# Mutating a minibinder against a Flavobacterium lipocalin-like protein

The target is a lipocalin-like domain-containing protein from Flavobacterium.

Target sequence: MKTLKFITLLFIAVSLWSCNDTEGAPSDGSEEVLLGTWKMTKAYGGISGTVYNIPQGEIVWTFNIQANTLTVVNNHNPDGFDGSLASGTYTYQIVDAVGESPCRKTLVIDGSDFGCFSRTDTGLTISQVHTDGLMLDFVE

Starting binder sequence: MERLRRAFRRFARRYPQYRKIAENARFLVEFVLRVRGLDDSPENIIAAIRALLRIYRRRGREGSEGYRLLRLFLREYERSLQ

Modelled complex:
């Protein structure tokens, strides 16, 4: 009987904390969204553009959020998608979006604006929504 | 995002000339919902598409095929809710 009361109190506290935790918190723009190693799977050149399927492991992005660096390993065949960064290490920044945008923060890599970023069910998406530009899908 | 996916499938069946780029448009609308932390309620779908249309207009992209598709989709989707 005493253990049932403990379980009920714990469940209520978790529920309240979860509800309050989501109010006002941005779903985009957090550097934690980028943390990890990401295998590119698709690239899109806007709504009217070609869809490129990227074999897993050919293009890999790794964010080091302590150093604010992005390491790219790019072994993809240039006859396919050639819009990704070449292999190397880049400095990145998260900055306020300029102009009208669905997101508040954008990813800038080596001075180039890559746009909004968000976690998906299976990984990460990065999209230049504001220009109808490049959209990149990744899995972990 | 099953509601959004069904709506775009219905659209692509009705307008087969748009079938290829309708999938890209669905990905973009879904992304807008996700970055805003929104589900795919009808109100949220409409708001996301209207936000995209404003972005296109501000950038002078009203002549793009993507803009025309999004406008047509929005009209058809709103009619389907009546």
């Amino acid at each position: 009987m005493k253990t049932l009361k403990f379980i009920t109190l714990l469940f209520i506290a978790v529920s309240l904390w979860s509800c309050n935790d989501t109010e006002g918190a941005p779903s985009d723009g957090s550097e934690e969204v980028l943390l990890g190693t990401w295998k590119m799977t698709k690239a899109y050149g806007g709504i009217s553009g070609t869809v490129y399927n990227i074999p897993q492991g050919e293009i890999v992005w790794t964010f080091n959020i302590q150093a604010n660096t992005l390491t790219v390993v790019n072994n993809h065949n240039p006859d396919g998608f050639d819009g990704s960064l070449a292999s190397g290490t880049y400095t990145y920044q998260i900055v306020d979006a300029v102009g009208e945008s669905p997101c508040r923060k954008t990813l800038v890599i080596d001075g180039s604006d890559f746009g909004c970023f968000s976690r998906t069910d299976t990984g990460l998406t990065i999209s230049q929504v504001h220009t109808d530009g490049l959209m990149l899908d990744f899995v972990e | 995002m099953e509601r959004l996916r069904r709506a775009f499938r219905r659209f692509a069946r009705r307008y087969p000339q748009y079938r290829k780029i309708a999938e890209n448009a669905r990905f973009l609308v879904e992304f807008v919902l996700r970055v805003r932390g929104l589900d795919d309620s009808p109100e949220n779908i409409i708001a996301a598409i209207r936000a995209l249309l404003r972005i296109y207009r501000r950038r002078g992209r009203e002549g793009s095929e993507g803009y025309r598709l999004l406008r047509l989709f929005l009209r058809e989707y709103e009619r389907s809710l009546q």

All structures and outcomes here are computed predictions, not measurements.

## Trial 1: R36K and R61S

Q: With the starting binder as the baseline, is binding gained or reduced by R36K and R61S?

A: It is predicted to be greatly reduced. In the binder's second helix, Lys36 still rests on target Pro102 but lacks the hydrogen bond that Arg36 makes to its backbone. Loop position 61 has only glancing contacts before and after, and binder Leu28 loses touch with target Val129. These modest changes do not clearly explain so large a drop.

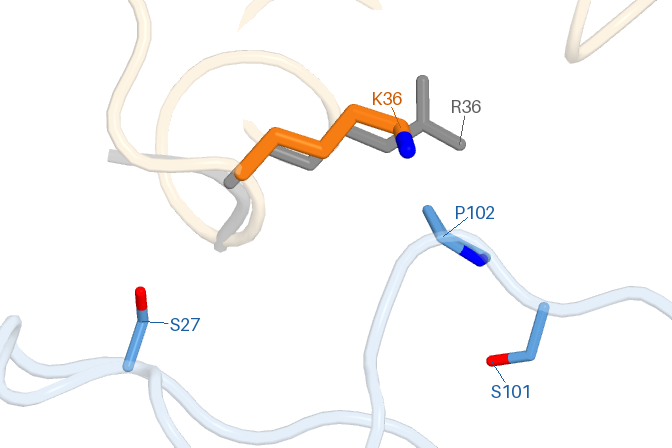
R36K near target Ser27, Ser101 and Pro102, with the old side chain gray, the new one orange and target residues blue. These views use one predicted model apiece and draw its polar contacts as dashes; the text goes by what most predictions agree on, which may be fewer bonds.

## Trial 2: Y56K

Q: Suppose we introduce Y56K. What happens to binding?

A: Predicted binding stays about the same, so the baseline stands. Tyr56, in the binder's third helix, lies against target Ile47 and hydrogen-bonds to Asp132. Lysine gives up Ile47 but forms a salt bridge with Asp132. The charge pairing may offset the lost packing.

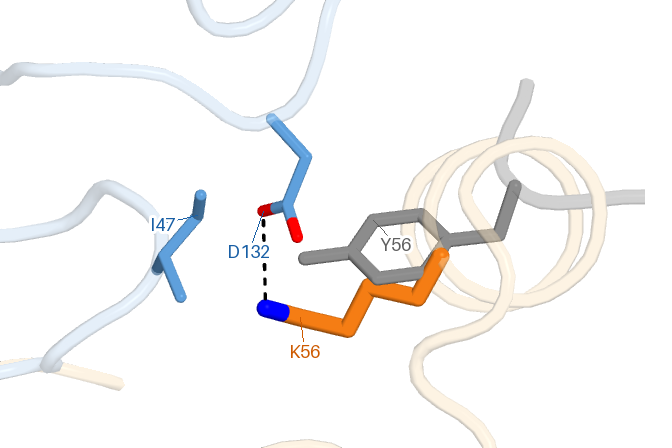
Y56K with target Ile47 and Asp132.

## Trial 3: F31P

Q: Would you expect F31P to destabilise the complex?

A: Yes, severe destabilisation is predicted, and no reliable bound arrangement emerges. From the binder's second helix, Phe31 covers target Cys116, Phe117, Thr125, Ser127 and Val129. Proline removes that broad ring and cannot donate a helical backbone hydrogen bond, so it probably harms both packing and fold.

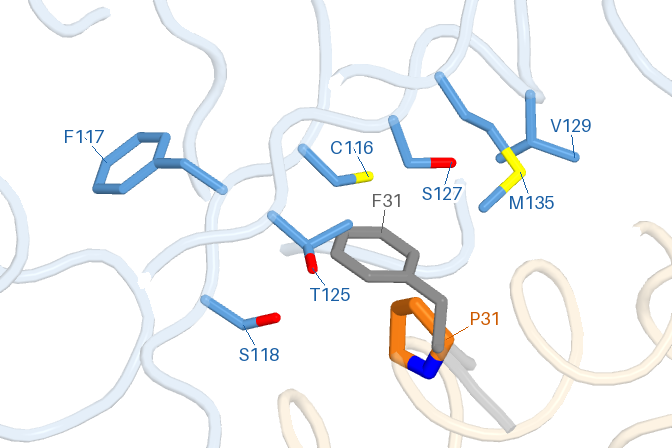
F31P with target Cys116, Phe117, Thr125, Ser127 and Val129.

## Trial 4: A51Q

Q: Is binding gained or reduced with A51Q?

A: A gain is predicted, and A51Q enters the baseline. Ala51, in the binder's third helix, makes no lasting contact. The longer glutamine reaches a target loop, lying against Glu100 and Pro102 and hydrogen-bonding to Glu100 and the Ser101 backbone. Its amide appears well suited to these polar groups. The design improves even though binder Arg36 loses its hydrogen bond to Pro102, so that bond seems dispensable.

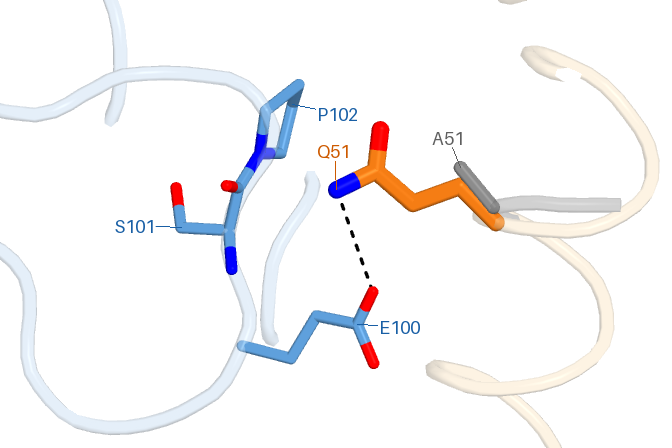
A51Q with target Glu100, Ser101 and Pro102.

## Trial 5: R54H and G66A

Q: What happens to binding if R54H and G66A go in together?

A: Predicted binding decreases. In the binder's third helix, the salt bridge from Arg54 to target Glu100 gives way to a histidine hydrogen bond, and neighbouring Gln51 loses its bonds to Glu100 and Ser101. Ala66, in the fourth helix, adds packing against target Ile47. A weaker hold around Glu100 is a plausible cause, though the mutations are not tested separately.

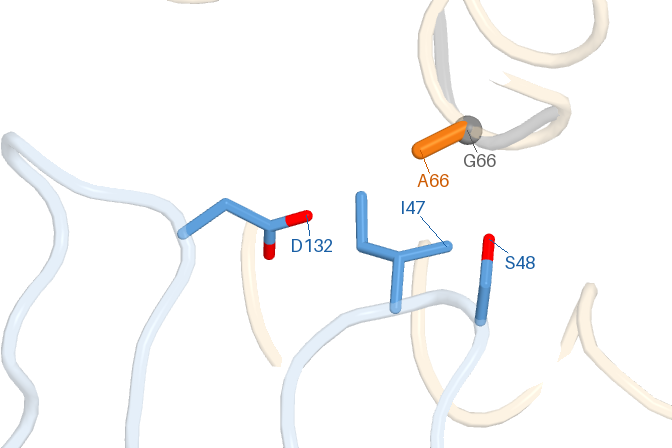
G66A near target Ile47, Ser48 and Asp132, with the old binder laid onto the new pose.

## Trial 6: L28A

Q: Would you expect L28A to destabilise the complex?

A: No, predicted stability is about the same, and the baseline keeps leucine. Leu28, in the binder's second helix, touches target Ile47 and Val129, whereas alanine reaches only Ile47. Elsewhere, binder Tyr56 settles against Ile47 and the Gly66 backbone bonds to target Ser48. These adjustments may compensate for the smaller side chain.

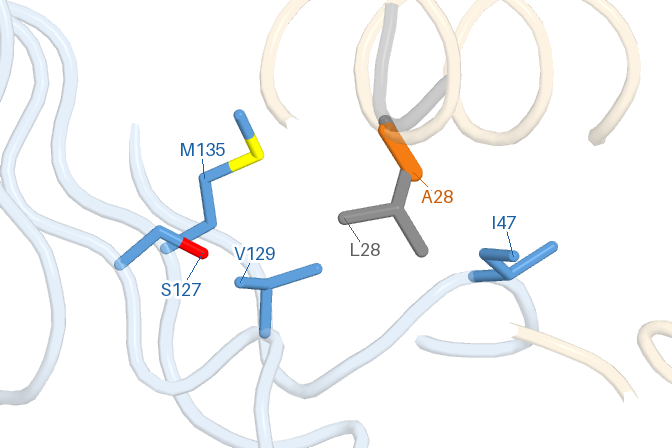
L28A with target Ile47, Ser127, Val129 and Met135.

## Trial 7: R59I and G66N

Q: Is binding gained or reduced with R59I and G66N?

A: It is reduced in the prediction. Ile59, in the binder's third helix, meets target Thr131 just as arginine does, while Asn66 only grazes Asp132. The clearer change is indirect: binder Ile21 and Asn24 both let go of target Ile47. Both replacements of Gly66 appear in poorer designs, hinting that glycine fits best, but each comes with a second mutation.

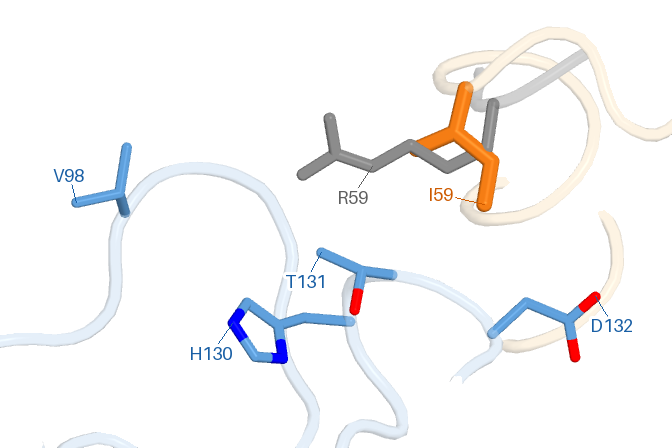
R59I with target His130, Thr131 and Asp132.

## Trial 8: N24S and R54D

Q: Suppose we introduce N24S and R54D. What happens to binding?

A: Predicted binding falls sharply. Asn24, in the binder's second helix, touches target Tyr44 and Ile47 and bonds to the Ile47 backbone. The shorter serine keeps only the Ile47 packing. Asp54 puts a negative charge beside target Glu100, turning attraction into likely repulsion, and binder Gln51 again loses its hydrogen bonds. Both sites may contribute.

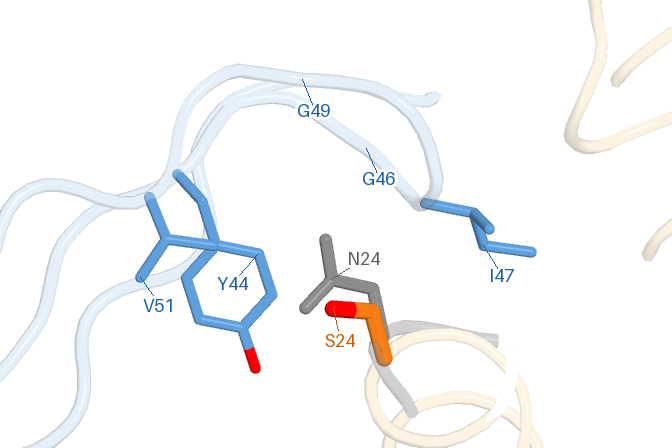
N24S with target Tyr44, Gly46, Ile47 and Gly49.

## Trial 9: F31Y

Q: Would you expect F31Y to destabilise the complex?

A: Yes, the predicted loss is large, with no dependable placement of the binder. Tyrosine adds just a hydroxyl to the ring that sits against target Cys116, Phe117, Ser118, Thr125, Ser127 and Val129. That group needs room and is costly to strip of water, which may explain the result, but the uncertain structure cannot confirm it.

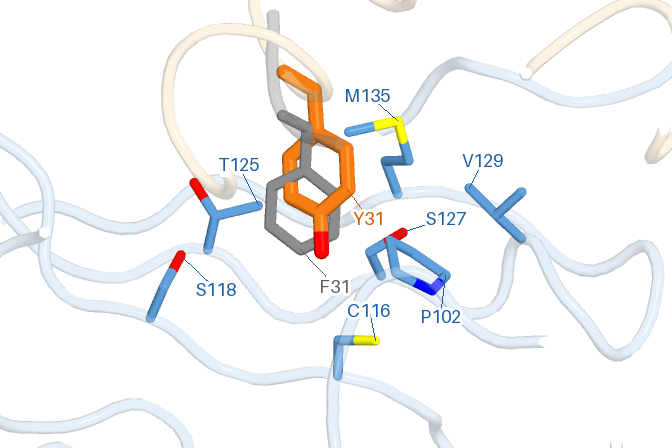
F31Y with target Cys116, Ser118, Thr125, Ser127 and Val129.

## Trial 10: N24M and E65R

Q: Is binding gained or reduced with N24M and E65R?

A: A reduction is predicted. Binder Met24 keeps target Tyr44 and Ile47 and also reaches Val51, but it cannot replace asparagine's hydrogen bond to the Ile47 backbone. Position 65, in the fourth helix, only brushes target Ser48 with either charge. Extra nonpolar contact may be a poor trade for that bond, although E65R could also matter.

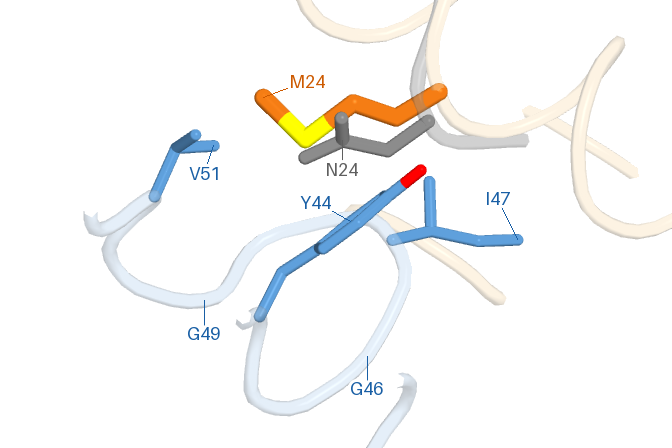
N24M with target Tyr44, Ile47 and Val51.

## Trial 11: R54Q and E65D

Q: What happens to binding on introducing R54Q and E65D?

A: Predicted binding decreases. Neutral Gln54 scarcely reaches target Glu100, and Asp65 remains marginal beside Ser48. Binder Arg5 gains a salt bridge to target Asp121, but Gln51 loses its hold on Glu100 and Ser101. Histidine, aspartate and glutamine at 54 all accompany this same loss, suggesting that Arg54 supports Gln51 as well as pairing with Glu100.

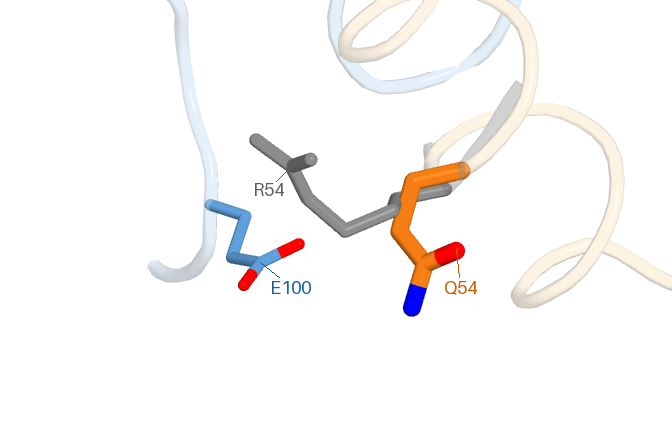
R54Q with target Glu100.

## Trial 12: V35T and L70V

Q: Would you expect V35T and L70V to destabilise the complex?

A: Yes, strong destabilisation is predicted, and the binding arrangement becomes uncertain. In the baseline, Val35 of the second helix rests on target Pro102 and Cys103, and Leu70 of the fourth rests on Ile47. Threonine makes the first site more polar, while valine shortens the reach of the second. Either could loosen nonpolar packing.

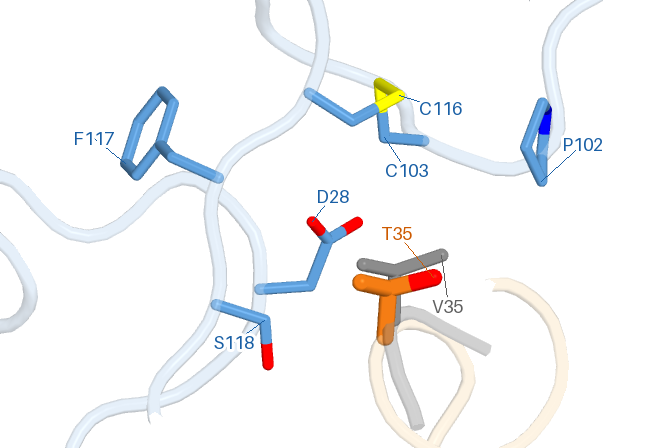
V35T near target Pro102, Cys103 and Cys116, with the variant laid onto the earlier design's pose.

## Trial 13: F31I and Y56A

Q: Is binding gained or reduced with F31I and Y56A?

A: It is predicted to be much reduced. Binder Ile31 retains target Thr125, Ser127 and Val129 but misses Cys116, Phe117 and Ser118. Ala56 touches target Ile47 but gives up Asp132, and binder Ile21 and Asn24 slip off Ile47. A branched side chain seems unable to cover what the flat ring does, though Y56A may share the blame.

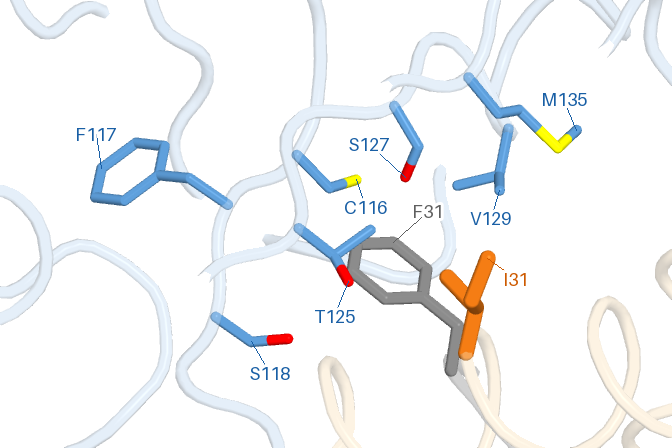
F31I with target Cys116, Phe117, Ser118, Thr125, Ser127 and Val129.

## Trial 14: Y56P

Q: Suppose we introduce Y56P. What happens to binding?

A: Predicted binding drops steeply. Proline loses tyrosine's packing and hydrogen bond with target Asp132 and finds no steady partner. It probably also distorts the binder's third helix, where Gln51 comes away from target Glu100. The tolerated lysine, by contrast, both suits a helix and engages Asp132.

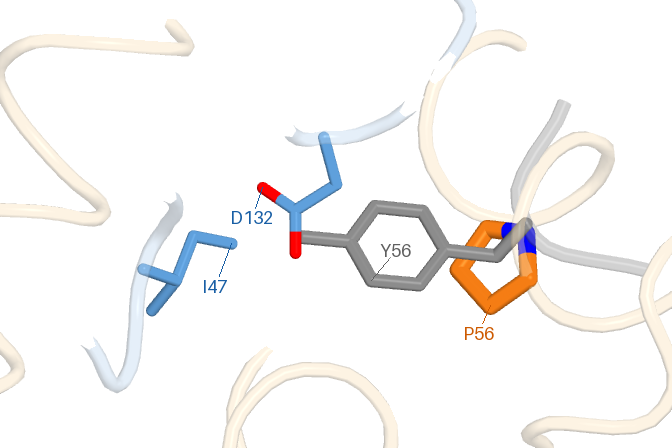
Y56P with target Ile47 and Asp132.

## Trial 15: L28Q and I55M

Q: Would you expect L28Q and I55M to destabilise the complex?

A: Yes, and the predicted effect is large. Binder Gln28 leaves target Ile47 and hydrogen-bonds to Ser127 and the His130 backbone. Met55, in the third helix, trades target His130 for Pro102. Binder Ile21 loses Ile47, and Asn24 loses both Tyr44 and its bond to the Ile47 backbone. Since alanine is tolerated at 28, losing leucine is an unlikely explanation on its own. Burying a polar amide, or the change at 55, may disturb the fit.

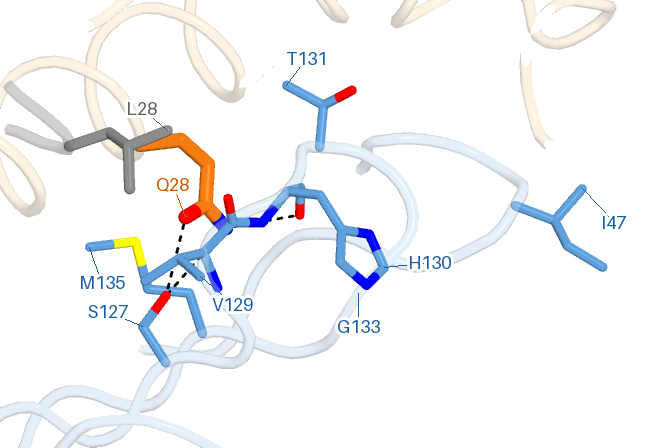
L28Q with target Ile47, Ser127, Val129, His130 and Thr131.

## Trial 16: L38E and Y56K

Q: Is binding gained or reduced with L38E and Y56K?

A: A gain is predicted, and both mutations join A51Q in the baseline. Binder Lys56 replaces tyrosine's hydrogen bond to target Asp132 with a salt bridge. Nearby, binder Arg61 bonds to the Asp132 backbone and Ile55 meets Thr131, although Ile21 and Asn24 lose contacts with Ile47. Loop position 38 has no steady target contact in either form. Y56K alone makes little difference in the starting binder, so the gain may depend on L38E or on Gln51 being present; the contacts do not settle which.

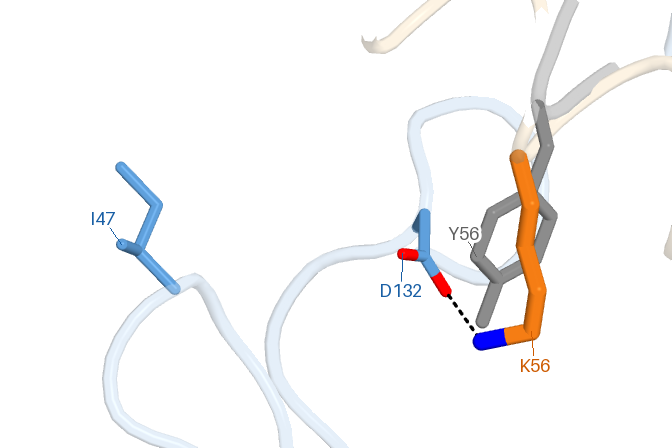
Y56K with target Ile47 and Asp132.

## Trial 17: F27Q and E78R

Q: What happens to binding if we add F27Q and E78R?

A: Predicted binding increases, and both mutations are carried into the baseline. Phe27, in the binder's second helix, only skims target Tyr44 and Met135, whereas glutamine hydrogen-bonds to Lys42 and Tyr44. An amide plausibly suits these polar side chains better than a loosely placed ring. Position 78, in the fourth helix, makes no lasting target contact, but its charge reversal could help indirectly, so neither mutation can take sole credit.

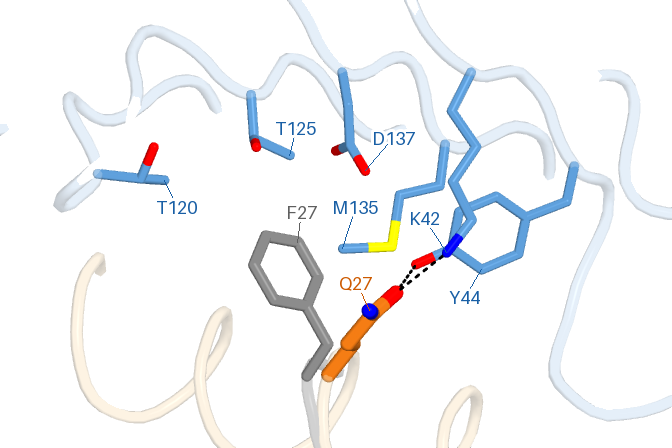
F27Q with target Lys42, Tyr44 and Met135.

## Trial 18: R34Y and R61F

Q: Would you expect R34Y and R61F to destabilise the complex?

A: Yes, the complex is predicted to be less stable. In the binder's second helix, Tyr34 keeps contact with target Thr120 but offers Asp121 a hydrogen bond in place of a salt bridge. Phe61 merely lies against target Asp132, with which Arg61 pairs by charge. Binder Arg58 also loses its bond to the His130 backbone. These target aspartates seem to prefer positive partners to aromatic ones.

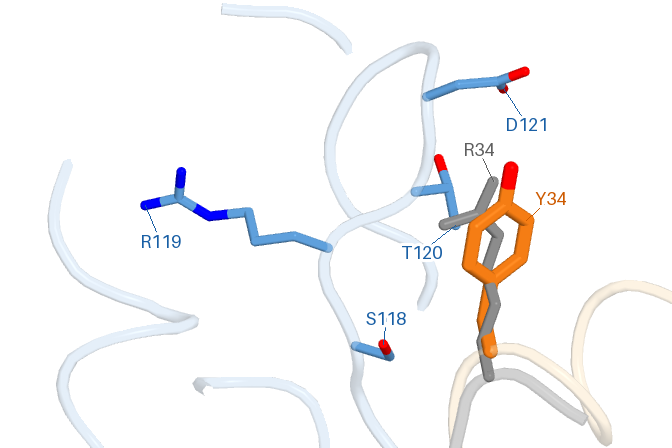
R34Y with target Thr120 and Asp121.

## Trial 19: F31Y

Q: Is binding gained or reduced with F31Y in the present baseline?

A: Predicted binding is greatly reduced, as in trial 9. This time binder Tyr31 has a defined position, keeping most of phenylalanine's packing and hydrogen-bonding to the backbones of target Cys116, Phe117 and Thr125. The contacts alone do not explain the loss. One possibility is that the new bonds fail to repay the cost of burying the hydroxyl.

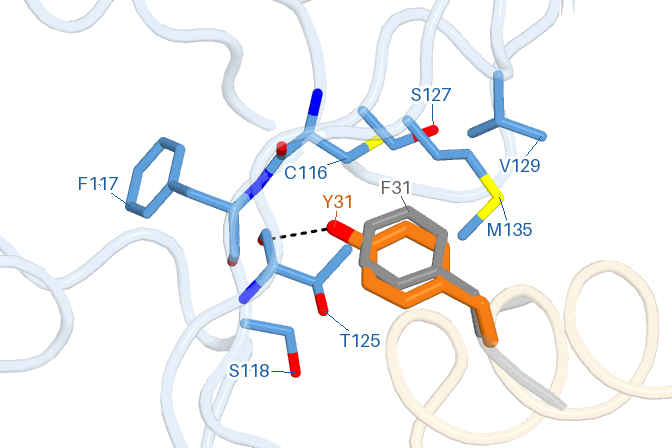
F31Y with target Cys116, Phe117, Thr125, Ser127, Val129 and Met135.

## The final design: F27Q, L38E, A51Q, Y56K and E78R

The best design is the baseline from trial 17. It is predicted to bind far better than the starting binder, and its interface is modelled with confidence.

Final binder sequence: MERLRRAFRRFARRYPQYRKIAENARQLVEFVLRVRGEDDSPENIIAAIRQLLRIKRRRGREGSEGYRLLRLFLREYRRSLQ

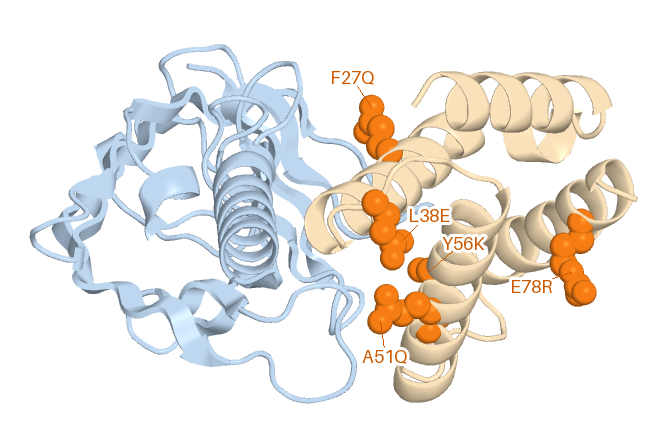
The whole final complex, with the target pale blue, the binder pale orange and the side chains that differ from the start as orange spheres.

## What this target wants from a binder

The predictions favor a largely nonpolar centre, presented mainly by the binder's second helix. Phe31 is the clearest requirement, covering target Cys116, Phe117, Thr125, Ser127, Val129 and Met135. Binder Val32 and Val35 rest on target Pro102, while Ile21, Ala25, Leu28 and Leu70 gather around target Ile47. Position 28 can shrink to alanine.

Around that centre, they favor amides that reach polar partners: binder Asn24 to the target's Ile47 backbone, Gln27 to Lys42 and Tyr44, and Gln51 to Glu100 and Ser101. Of these, only Gln51 shows its benefit as a single mutation. The target's acidic loops are best met by positive charge, with binder Arg34 at Asp121, Arg54 at Glu100, and Lys56 and Arg61 at Asp132. Tyrosine also serves at 56.

The predictions argue against proline at binder positions 31 and 56, and against tyrosine at 31. Less directly, through paired mutations, they disfavor isoleucine at 31, polar residues at 28 or 35, a shorter side chain at 70, and replacing Asn24, Gly66 or the arginines that face acidic residues. Added hydrogen bonds appear most useful at the rim of the interface, where they leave the central packing intact.